Interviewer: The target is UPF0102 protein SAMN06265361_102114 from Thermoactinomycetaceae: MNRDRRQTVGRIGEEAAARLLMKKGYRILDRNWRSKLGEIDIVASQGELLVIVEVRTTTGNHFGAGMESVDYRKQQKVRRLATQYAQMHHRLGCPQRIDVMSVLLSRDLTPVRIDHIEGAF

The starting nanobody, numbered sequentially along its chain, is: QWQLVESGGGLVQAGGSLRLSCTASGFILSEAINGWYRQTAGNEREWVAFILTSGNTLYADSVKGRFTISRDNAKNTVYLQMNSLKPEDTAVYYCATHDITIGTVNFYWGQGTPVTVSS

Designer: All structures and binding outcomes here are computational estimates, and none has been measured.

Interviewer: What does V105→I do in the binder's CDR3?

Designer: V105 lies against target P111, V112, R113 and I114, where a loop becomes a strand. The variant far outperforms the start in silico and becomes the parent, the design that later changes build on. Isoleucine keeps those contacts, probably filling the space better with its extra carbon, and binder I100 now reaches target R19.

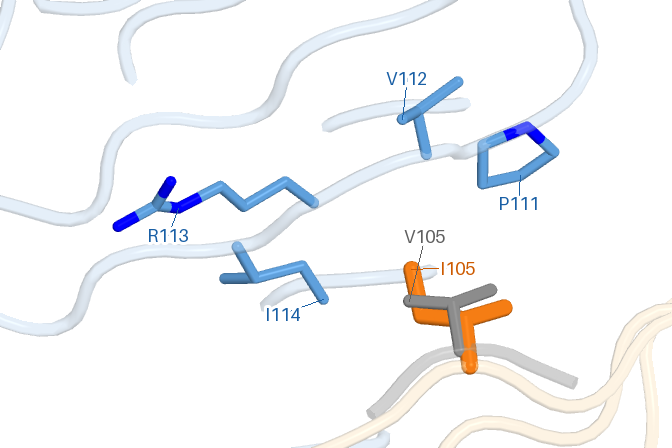
V105→I, with the old side chain gray, the new one orange and target P111 to I114 blue. Only one of the repeated predictions is pictured each time, with dashes for its possible hydrogen bonds; some don't hold up in repeat predictions, and the text doesn't count them.

Interviewer: And H98→F + I102→P, in the same loop?

Designer: H98 touches target T110 and P111, while I102 meets target K23 and K24. The pair roughly ties with the parent and is not kept. Phenylalanine retains histidine's partners, and proline shifts to target L20 and K23. Binder D99 gains a salt bridge to that lysine, but binder I100 and I105 lose some packing, so the effects may cancel.

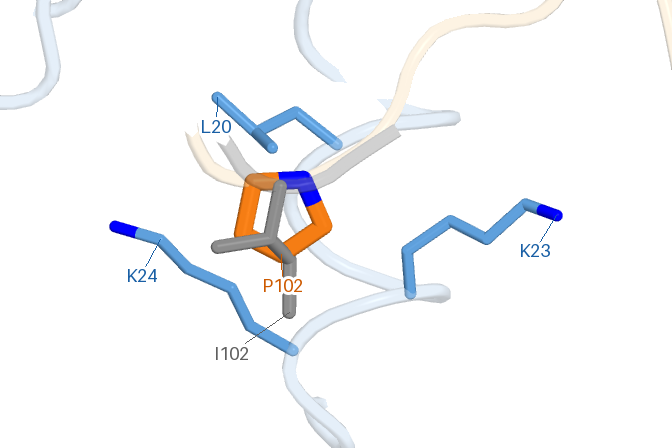
I102→P beside target L20, K23 and K24.

Interviewer: What about L52→F in CDR2?

Designer: L52 rests on E15 in a target helix. In silico, this variant underperforms badly. It has no reliable pose to inspect, though the ring may be too bulky there.

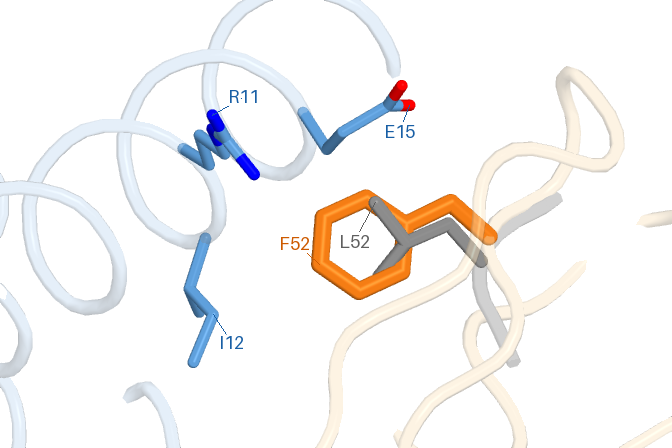
L52→F near target R11, I12 and E15.

Interviewer: How does D99→Y + I100→M fare in CDR3?

Designer: D99 grazes target K23, and I100 sits against A16, R19 and L20 on the same helix. The pair falls far below the parent. No dependable complex is predicted. Losing isoleucine's branched shape could matter, but either change may be responsible.

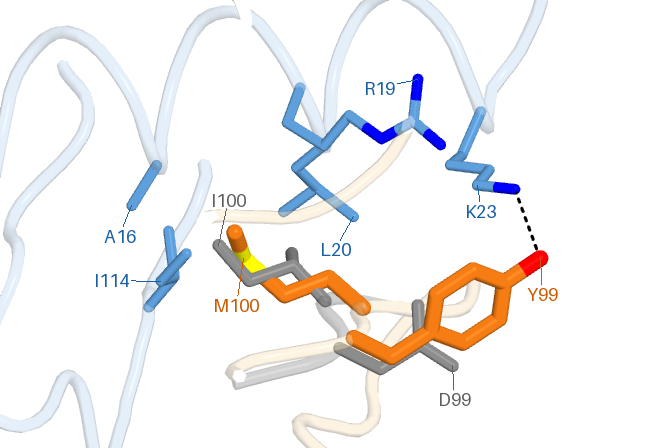
D99→Y + I100→M with target A16, R19, L20, K23 and I114.

Interviewer: What happens with I105→T?

Designer: I105 covers the target stretch from P111 to I114. Threonine underperforms by a wide margin in silico. The binder's placement becomes uncertain, but since threonine is shaped much like valine, its polar hydroxyl and smaller size than isoleucine are plausible costs.

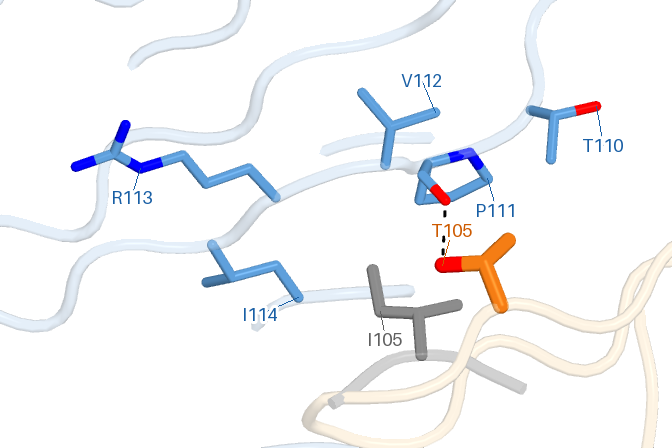
I105→T alongside target T110 to I114.

Interviewer: And N56→S + H98→F?

Designer: N56, in CDR2, has no stable target contact, while H98 lies on target T110 and P111. This variant outperforms the parent in silico, and both changes carry forward. Serine just brushes target R11, and phenylalanine keeps histidine's contacts. Binder F107 gains target P111, while binder I105 loses target I114. A nonpolar ring may suit the target's proline, but neither change can take the credit alone.

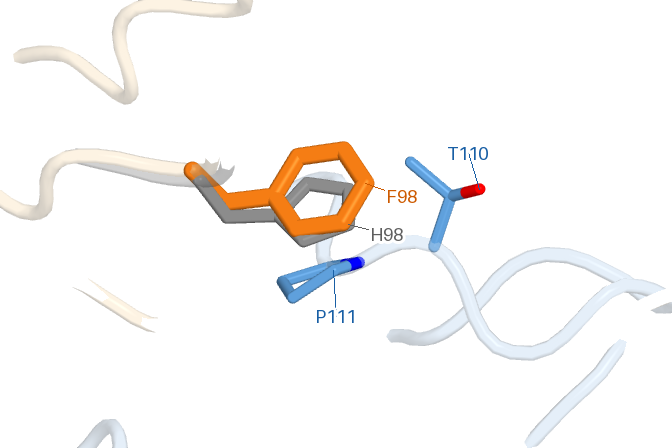
H98→F beside target T110 and P111.

Interviewer: What comes of T104→G + F107→S in CDR3?

Designer: T104 makes no lasting contact, whereas F107 leans on target T110 and P111. Together the changes outperform in silico, giving a new parent. Neither new residue holds the target, and framework Y37 loses a hydrogen bond to the backbone of target D108, so the contacts don't explain the gain.

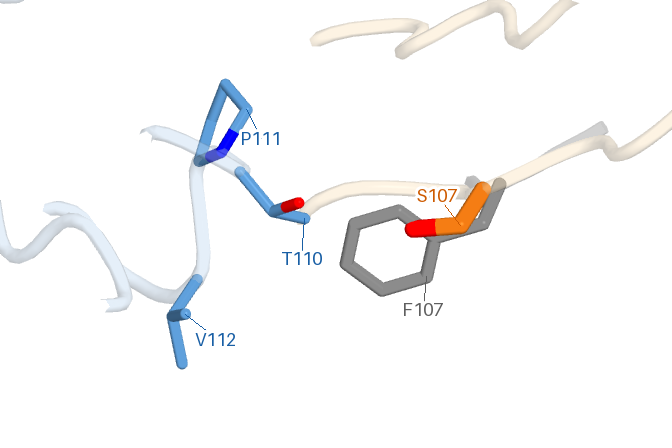
F107→S near target T110, P111 and V112.

Interviewer: What does I102→P do by itself?

Designer: I102 touches target K23 and K24. The result is about level, so the parent stays. Proline meets target L20 and K24, and binder D99 again pairs with target K23, apparently an even trade.

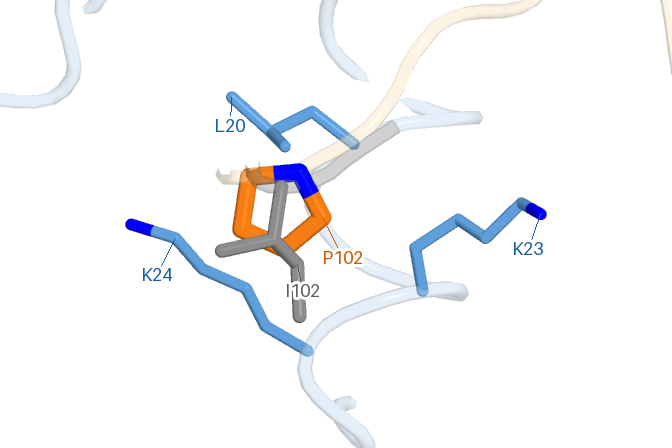
I102→P with target L20, K23 and K24.

Interviewer: And F50→S in CDR2?

Designer: F50 contacts target I12 and L109. The variant performs much like the parent, which is retained. Serine only skims target I12, but binder I33, Y37 and W47 gain packing against target A16, T110 and D108 respectively. That may compensate, although the tyrosine loses its hydrogen bond to the threonine.

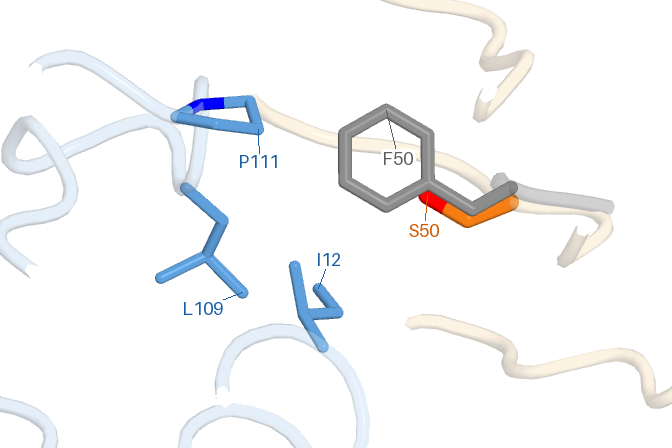
F50→S near target I12, L109 and P111.

Interviewer: How about I102→Q?

Designer: Isoleucine lies along target K23 and K24. Replacing it makes little difference, and the parent stands. Glutamine keeps both contacts and hydrogen-bonds to the backbone of target K23, perhaps merely replacing a bond to water.

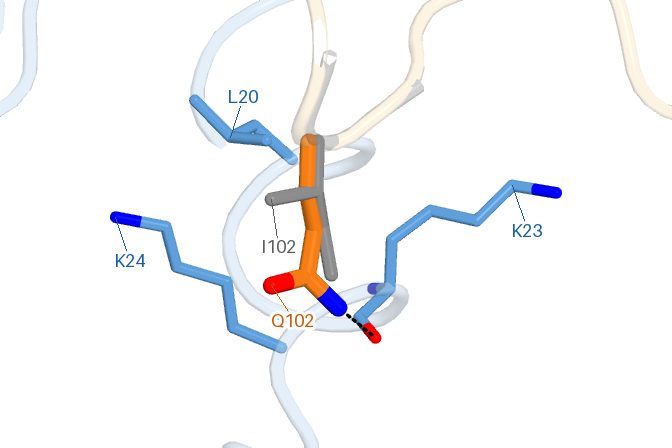
I102→Q beside target L20, K23 and K24.

Interviewer: What follows from F98→P + I102→T?

Designer: F98 sits on target T110 and P111, and I102 on the two target lysines. The variant heavily underperforms in silico. No trustworthy pose emerges. I suspect the proline, which removes the aromatic ring and constrains the base of CDR3, because position 102 tolerates other changes. This pair cannot prove it.

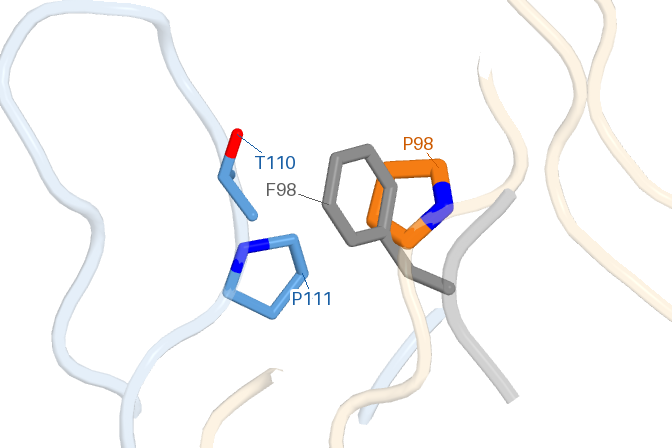
F98→P with target T110 and P111.

Interviewer: And F98→L + I100→W?

Designer: F98 meets target T110 and P111, while I100 spans target A16, R19, L20 and I114, linking helix and strand. In silico, the parent far outperforms this pair. Leucine keeps only target P111. Tryptophan gains that proline but gives up target R19 and L20. Poorer packing on both loop and helix is a likely cause, though the two changes can't be separated.

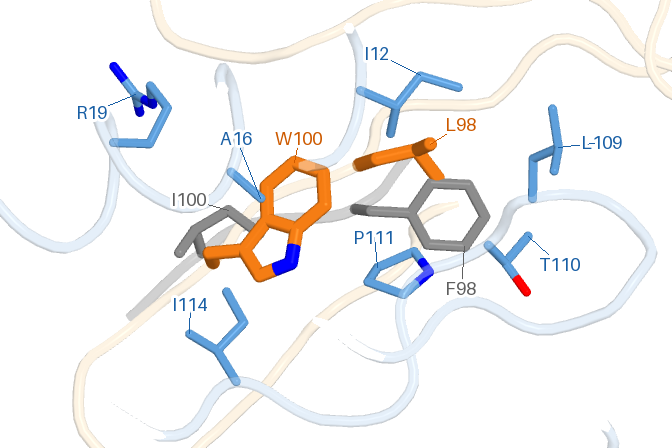
F98→L + I100→W among target A16, R19, T110, P111 and I114.

Interviewer: What about I33→L + I105→L?

Designer: I33, in CDR1, touches target E15, and I105 runs along target P111 to I114. The variant underperforms in silico. Binder L33 keeps its contact, but L105 reaches only target P111, and binder F50 loses target L109. Leucine branches farther from the backbone, which may fit the strand poorly, though a cost at position 33 remains possible.

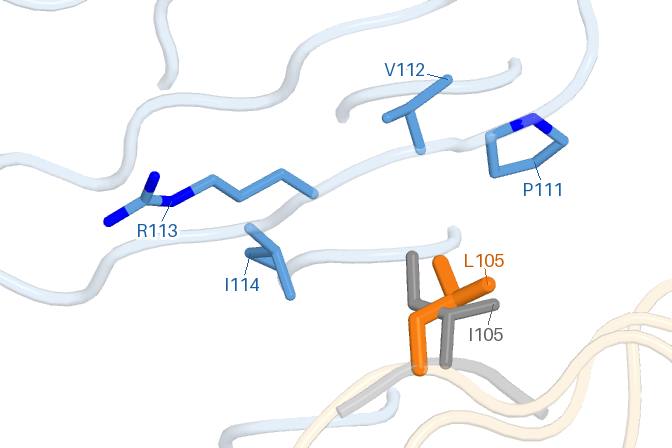
I105→L alongside target P111 to I114.

Interviewer: How does L52→N compare?

Designer: L52 presses against target E15. Asparagine underperforms it in silico. The new side chain hydrogen-bonds to that glutamate, but neighboring binder T53 loses its own hydrogen bonds to it. Taken with the phenylalanine result, this suggests that a medium-sized nonpolar residue best supports the threonine's bonding.

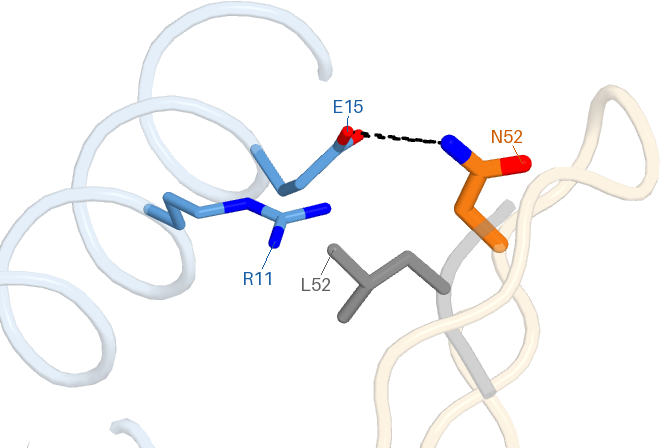
L52→N near target R11 and E15.

Interviewer: And T101→L in CDR3?

Designer: T101 hardly reaches target L20. The outcome is essentially unchanged, so threonine stays. Leucine only grazes target L20 and K23, probably burying too little surface to matter.

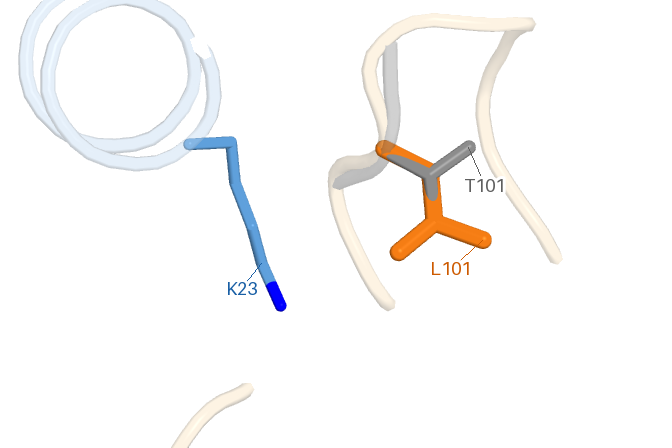
T101→L beside target K23.

Interviewer: What does I102→E do?

Designer: I102 rests against target K23 and K24. Glutamate comes out about even and is not adopted. It touches only target K24, and the salt bridge that appears with target K23 comes from binder D99. These lysines may be too exposed to water for an added negative charge to help.

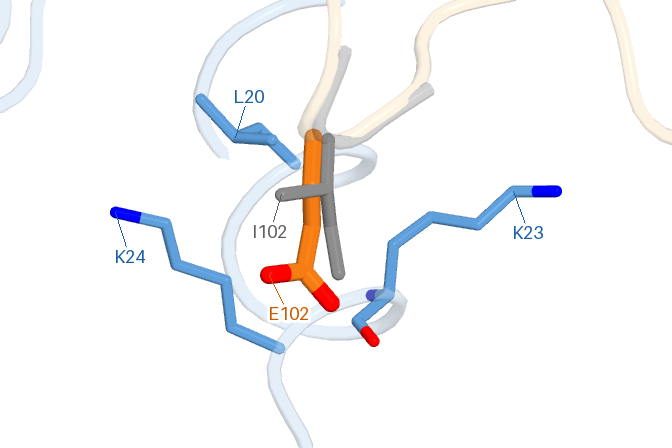
I102→E with target L20, K23 and K24.

Interviewer: Which design is best overall?

Designer: The one carrying N56→S + H98→F + T104→G + V105→I + F107→S. It far outperforms the start in silico, and its interface is confidently predicted.

Its sequence is: QWQLVESGGGLVQAGGSLRLSCTASGFILSEAINGWYRQTAGNEREWVAFILTSGSTLYADSVKGRFTISRDNAKNTVYLQMNSLKPEDTAVYYCATFDITIGGINSYWGQGTPVTVSS

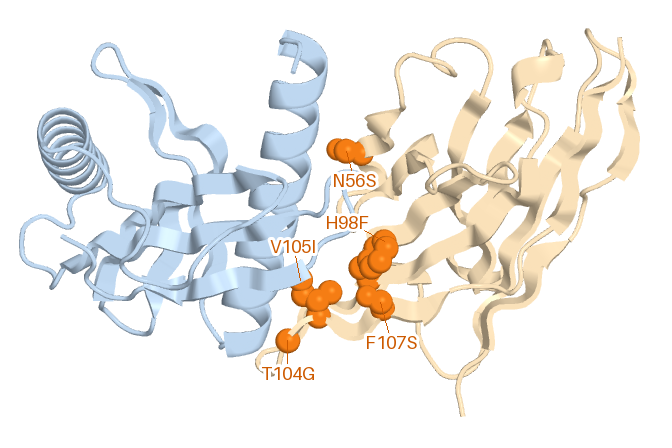
The final complex, with the target pale blue, the binder pale orange and side chains that differ from the start as orange spheres.

Interviewer: What does this target want from a binder?

Designer: The predictions favor closely fitted nonpolar side chains in CDR3. The clearest case is isoleucine at 105, against target P111 to I114. Isoleucine at 100, between helix and strand, and phenylalanine at 98, on target T110 and P111, also look favorable, though that evidence comes from paired changes. The same caution applies to the small residues at 56, 104 and 107.

In CDR2, the models favor leucine at 52, with binder T53 hydrogen-bonding to target E15. The framework adds contacts that no variant tests directly: Y37 hydrogen-bonds to target T110, R45 forms a salt bridge with target D108, and W47 lies on target T8 and L109.

Binder positions 50, 101 and 102 accept the single changes tried, with no predicted benefit. The predictions argue against threonine at 105 and against phenylalanine or asparagine at 52. Less certainly, since they come in pairs, they also disfavor proline or leucine at 98, methionine or tryptophan at 100, and leucine at 105.